Side-chain edits in a minibinder against RuvC

The target is the crossover junction endodeoxyribonuclease RuvC from Actinomyces massiliensis.

Target sequence: MSRRRLRVAGIDPSLTGTGVAVLTQGPEIVSEVLVRSRGRRTDTWPQRVGRVVSVAEQVSEQVQQTDLVVMEAPSYGHALEPGFYDRAMLTCAIAERLASPWLMVPPTVVKKWATGDGAAGKALVTARIRRFLPDAELKTSDVADAAAMALIGLSRLGGIEVVSKVRARLVDALQWPDPMSEALVGGEEPK

Starting binder sequence: MDNADKFFDEFERQIIKALKKLKKKSKDDGNGDEEENRQTKRIMKTILRLLEYFRRRRRRRRR

Backbone model:
Amino acid sequence: MSRRRLRVAGIDPSLTGTGVAVLTQGPEIVSEVLVRSRGRRTDTWPQRVGRVVSVAEQVSEQVQQTDLVVMEAPSYGHALEPGFYDRAMLTCAIAERLASPWLMVPPTVVKKWATGDGAAGKALVTARIRRFLPDAELKTSDVADAAAMALIGLSRLGGIEVVSKVRARLVDALQWPDPMSEALVGGEEPK
Amino acid sequence: MDNADKFFDEFERQIIKALKKLKKKSKDDGNGDEEENRQTKRIMKTILRLLEYFRRRRRRRRR
């Protein structure tokens, strides 16, 4: 039986536009999706929860049959801002629907992996991710950030060549899920 | 500890911390702007609902 290609997803949660990117070895883009939703200030709590669940279900469908999912962690420095809680609720709703092994990555780590600067702007992140994925559309920064997260996951699984010691150290410092520690990381096991 | 348990524990901790800051801010700024006080109360209500939602979901996940 031929060896199945790796599939690694990246997710950038946003209630109005969640970026999802699925990559395979190479790296190569498999899919890029922006899951949109719209709401009103007058939405009741059940309506707000329903919108969150709908987005989470659509995202979960986009990342089925993946070996790993990498998702952006909430930035708790913004916990006093109203928009944080909608995004945080969505992040958690997605996480509890993931069937694959998954990991949260801080936004600063995503930016530092992509550009060398943990405070980099979205345009620079997109430009650096495009170097890995020249055929990808990357229409929005949400999708570009999702692709960056998927690249981080691919780096862990040996799906891209080692590009620098800094990037390798950032990946090594992350707390990968337990099923990943032996079976999937063991891409070098066959020797 | 699996990755999900660590994430939800940290998430709950941070949400409780934010709620405490908002409660303290509301008391310390008792004569503050009426609009700011209304928005603070709205955020606190959202935080409390989030805590209830995740505590319920975590019980189900623990089986």

All structures and outcomes here are computed predictions, and none has been tested experimentally.

1. In the L50V variant, predicted recognition of the target is poorer than in the starting design. L50, on binder helix 2, rests against target W45, Y85 and M89, but with valine the binder cannot be placed reliably. In this setting, the shorter side chain may leave that hydrophobic patch underfilled. The starting sequence remains the working design.

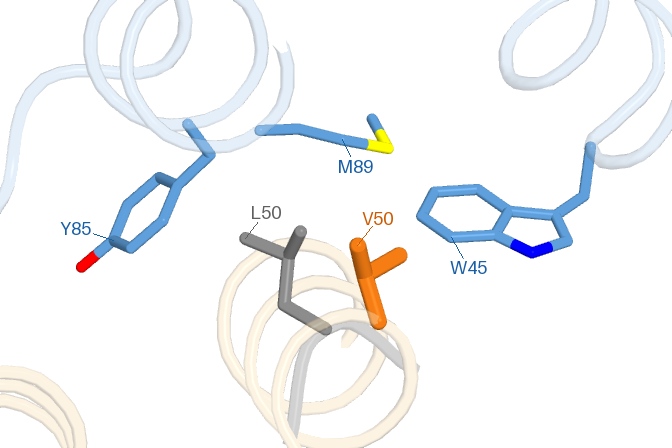
L50V overlaid on the earlier pose near target W45, Y85 and M89, with the old side chain gray, the new one orange and target residues blue. Throughout, dashed lines are the polar contacts of just the one model drawn; the description keeps to bonds found in a majority of the models.

2. For A18P, the predicted direction of binding is downward. A18, on binder helix 1, only grazes target A79, L80 and Y85, yet the variant has no dependable pose. Proline lacks a backbone amide hydrogen and probably disturbs the helix.

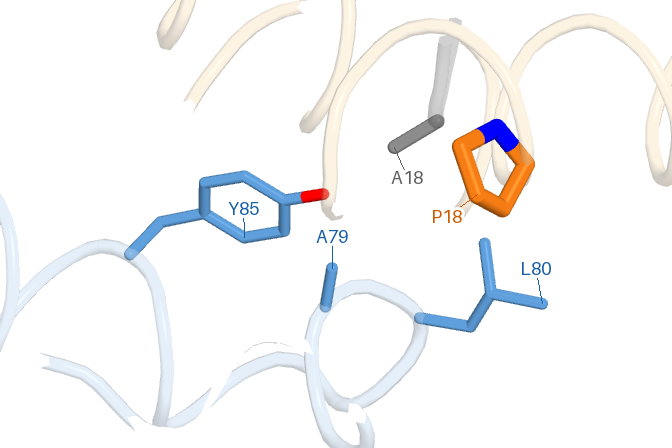
A18P overlaid on the earlier pose near target A79, L80 and Y85.

3. Predicted affinity for the variant with F7Y, F11L, I43L and R57H goes down. Originally, binder F7 meets target P74, C92, W102 and M104, F11 meets Y76, A88 and C92, I43 meets P82 and Y85, and R57 forms a salt bridge with E96. The variant's placement is uncertain, and no single edit can be blamed.

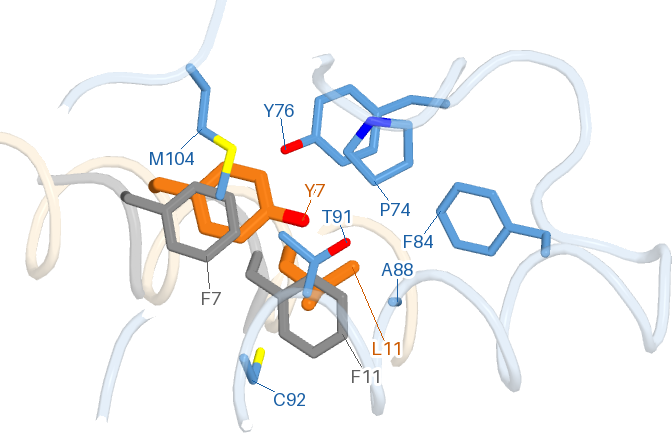
F7Y and F11L, with target P74, Y76, A88, C92 and M104.

4. Together, F8Y, F11L, N37A and R57Q leave predicted binding about where it was. Binder Y8 trades contact with target C92 for a hydrogen bond to E96, while Q57 gives up the salt bridge to that glutamate. L11 keeps target Y76 and A88 but loses C92, and position 37 has no steady contact either way. The pose shifts, with gains and losses that may cancel. The edits are not kept.

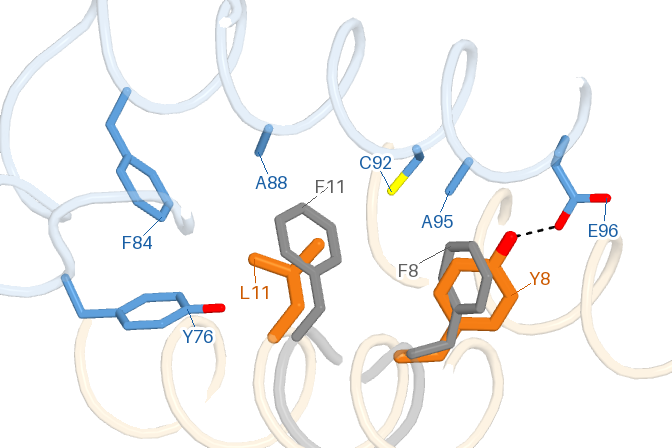
F11L and F8Y, with target Y76, A88, C92 and E96.

5. Modeling suggests that, upon A18M, the binder loses affinity, and no reliable pose emerges. Methionine suits helices, so the likelier problem is too little room beside target A79, L80 and Y85.

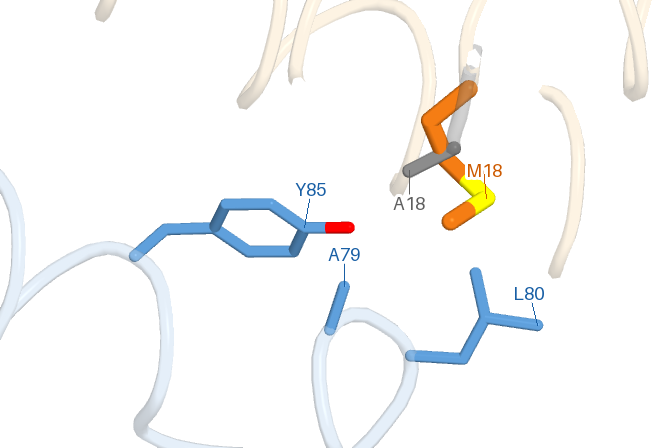
A18M, with target A79, L80 and Y85.

6. In the Y53Q variant, predicted recognition is poorer than in the working design, and the pose is uncertain. Y53, on binder helix 2, has no steady target contact at this stage, so the contacts do not explain the loss.

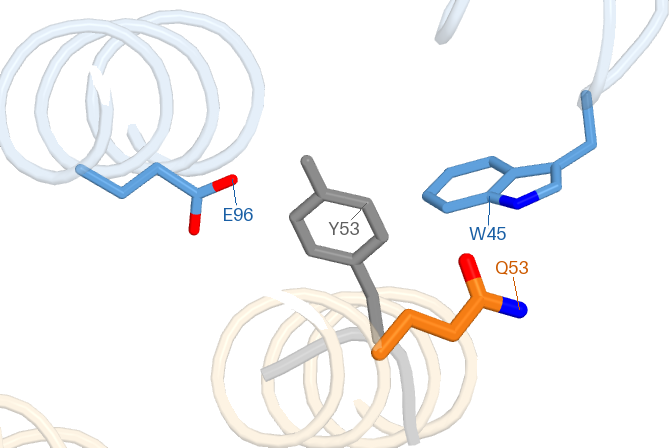
Y53Q overlaid on the earlier pose near target W45 and E96.

7. With A4V, F7Y, F8D and E10R, predicted binding moves downward, and the binder cannot be placed with confidence. Binder A4 originally touches target W102, F7 and F8 both meet C92, and E10 brushes Y76. A hydroxyl at 7 and a charge at 8 may suit this largely nonpolar surface poorly, although neither is tested alone.

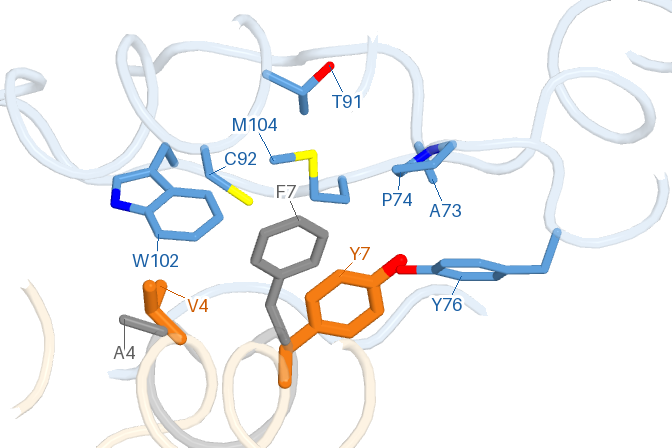
F7Y and A4V overlaid on the earlier pose near target P74, C92, W102 and M104.

8. Predicted affinity for the I15M variant goes up. On binder helix 1, I15 contacts only target Y85, whereas M15 also reaches Y76 and F84. The flexible, unbranched chain appears to fit among these aromatic rings. I15M enters the working design.

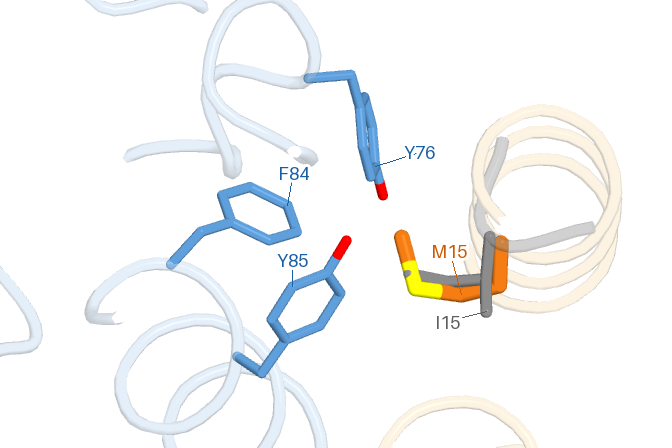
I15M, with target Y76, F84 and Y85.

9. A4L, when placed in the working design, favorably shifts predicted binding. Near the start of binder helix 1, leucine keeps alanine's contact with target W102 and extends to A95 and E96, plausibly burying more surface. A4L is carried forward.

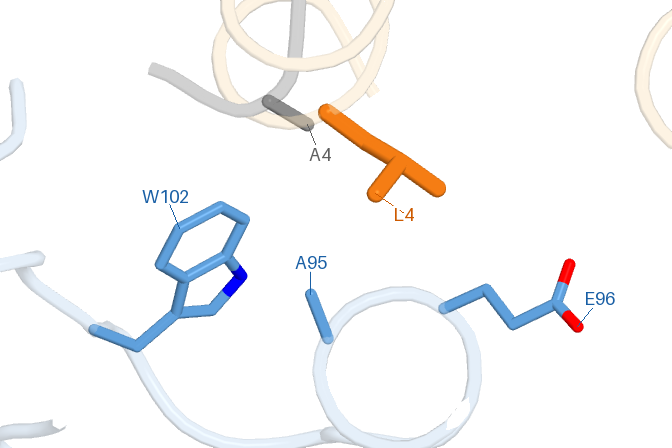
A4L, with target A95, E96 and W102.

10. Modeling suggests that, upon F7M, the binder roughly retains its affinity. Methionine keeps target C92, W102 and M104, loses P74 and T91, and gains A95. A flexible hydrophobic chain can apparently stand in for the ring. The working design keeps F7.

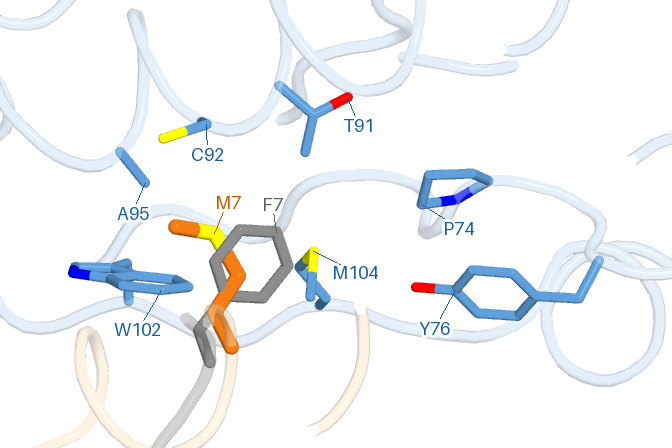
F7M, with target P74, T91, C92, A95, W102 and M104.

11. In the variant with F7Y, F11I, A18F and F54W, predicted recognition is far poorer, with no trustworthy pose. The original binder residues F7, F11 and F54 all converge on target C92, so reshaping them may disrupt a shared hydrophobic core. A18F also puts bulk beside target A79 and L80, where methionine already fared badly. These possible causes cannot be separated.

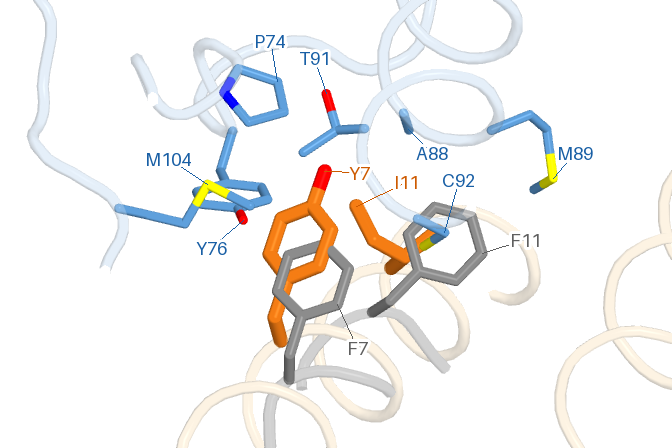
F7Y and F11I, with target P74, Y76, A88, C92 and M104.

12. For M15T, T46Y, R49N and L50V together, the predicted direction of binding is steeply upward. On binder helix 2, T46 touches only target Y85, whereas Y46 also lies against W45 and D86 and hydrogen-bonds to R48 and D86. Binder N49 keeps the contact with target W45, while T15 retains only Y85. V50 holds target W45, Y85 and M89, as leucine did. Since L50V alone was unfavorable, its effect seems to depend on its surroundings, and the larger Y46, one turn away, may compensate. The gain belongs to the set, and all four edits are kept.

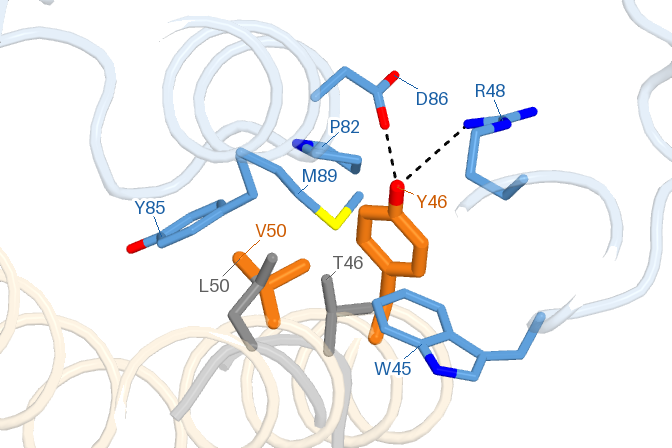
T46Y and L50V, with target W45, R48, Y85, D86 and M89.

13. Predicted affinity for the I47L variant goes down sharply. Either side chain contacts target Y85, but with leucine, binder Y46 loses its hydrogen bond to target R48, V50 loses M89, and A18 loses A79. Isoleucine's branching may help seat both helices, which would explain why such a conservative edit costs so much. I47 stays.

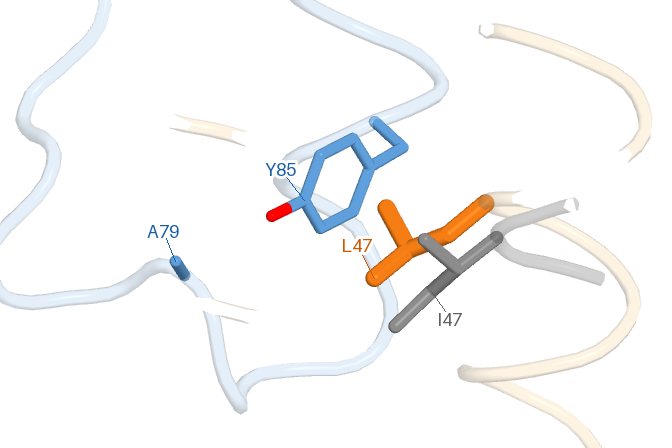
I47L, with target A79 and Y85.

14. Y53W favorably shifts predicted binding. In the working design, binder Y53 now lies against target W45 and M89. Tryptophan keeps both and adds target V49 and C92, so its broader ring probably covers this hydrophobic patch more fully. Y53W is carried forward.

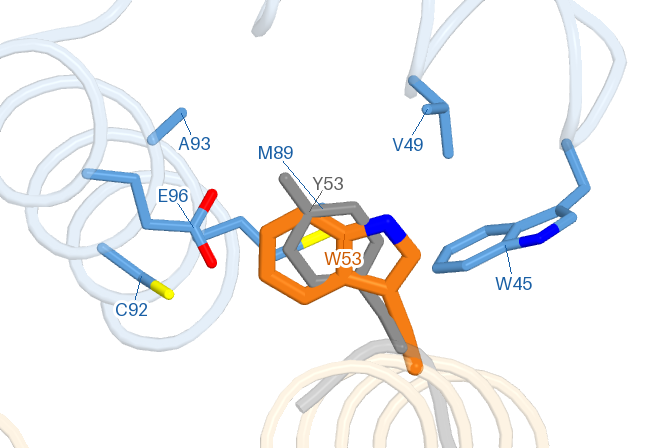
Y53W, with target W45, V49, M89 and C92.

15. Modeling suggests that, upon N3R, affinity stays about the same. Binder N3 touches target W102 and hydrogen-bonds to its backbone. Arginine does likewise, adds hydrogen bonds to the backbone of target Q175 and W176, and touches L103 and P177. The cost of ordering a long, flexible side chain may offset these additions. N3 stays.

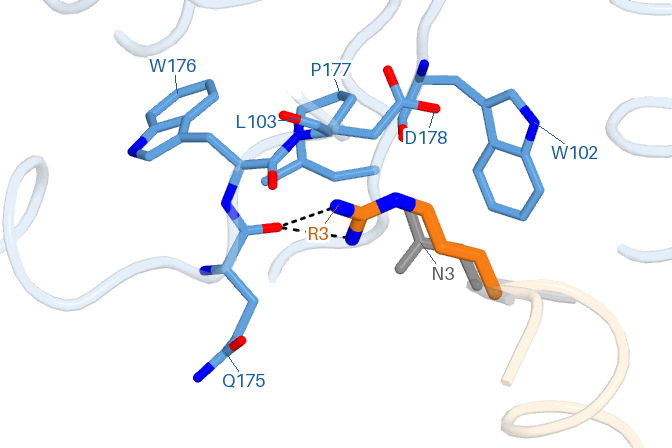
N3R, with target W102, L103, Q175, W176 and P177.

16. In the variant with L4R, K21E, Y46F and F54Y, predicted recognition is far poorer than in the working design. Binder R4 still meets target W102, but E21 only skims L80, and Y54 keeps C92 while losing A88 and M89. F46 still lies against the target but, lacking a hydroxyl, forms neither hydrogen bond to R48 or D86. That loss is a plausible contributor, though it is not isolated. None of the edits is kept.

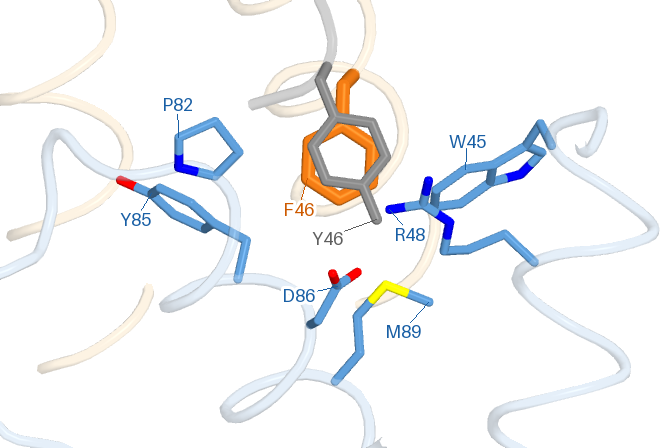
Y46F, with target W45, R48, Y85 and D86.

17. For E10Q, predicted binding shows essentially no change. Glutamate and glutamine both rest against target Y76, suggesting that the charge at this binder position matters little. E10 stays.

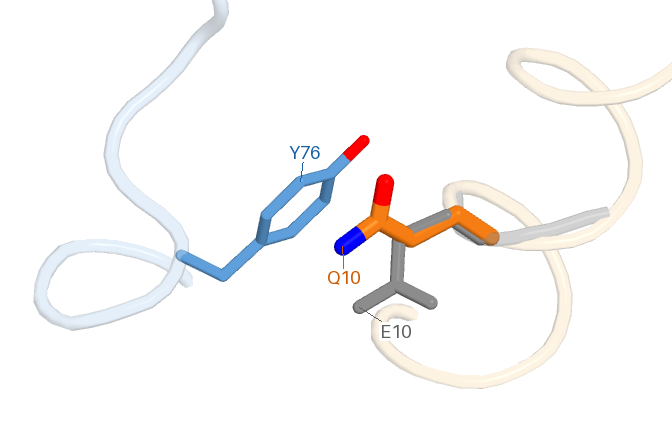
E10Q, with target Y76.

The best design overall is variant 14, which differs from the start by A4L, I15T, T46Y, R49N, L50V and Y53W. Its predicted binding is far better than the starting design's, and its interface is modeled with confidence.

Final binder sequence: MDNLDKFFDEFERQTIKALKKLKKKSKDDGNGDEEENRQTKRIMKYILNVLEWFRRRRRRRRR

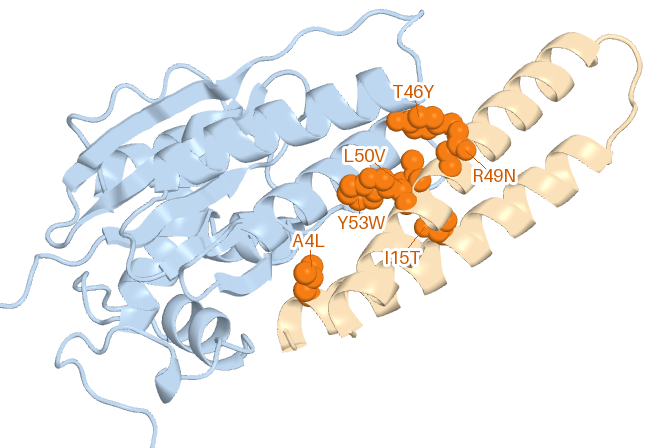
The final complex, with the target pale blue, the binder pale orange and side chains that differ from the start as orange spheres.

Against this target, the predictions favor broad hydrophobic coverage of W45, Y85, A88, M89 and C92. Binder F7, F11 and F54 supply much of it, with methionine tolerated at 7. The predictions also favor leucine at binder position 4 beside target W102, isoleucine at 47 against Y85, and tryptophan at 53 across W45 and M89. Tyrosine at binder position 46 offers both a ring and hydrogen bonds to target R48 and D86, and is favored as a set with binder T15, N49 and V50.

The predictions disfavor proline or bulk at binder position 18, leucine at 47, glutamine at 53, and valine at 50 without its accompanying edits. Tyrosine at 7 is suspect, since every variant carrying it fares worse, though always alongside other edits. At the edge of the interface, extra hydrogen bonds from binder position 3 and removal of the charge at 10 bring no clear predicted gain.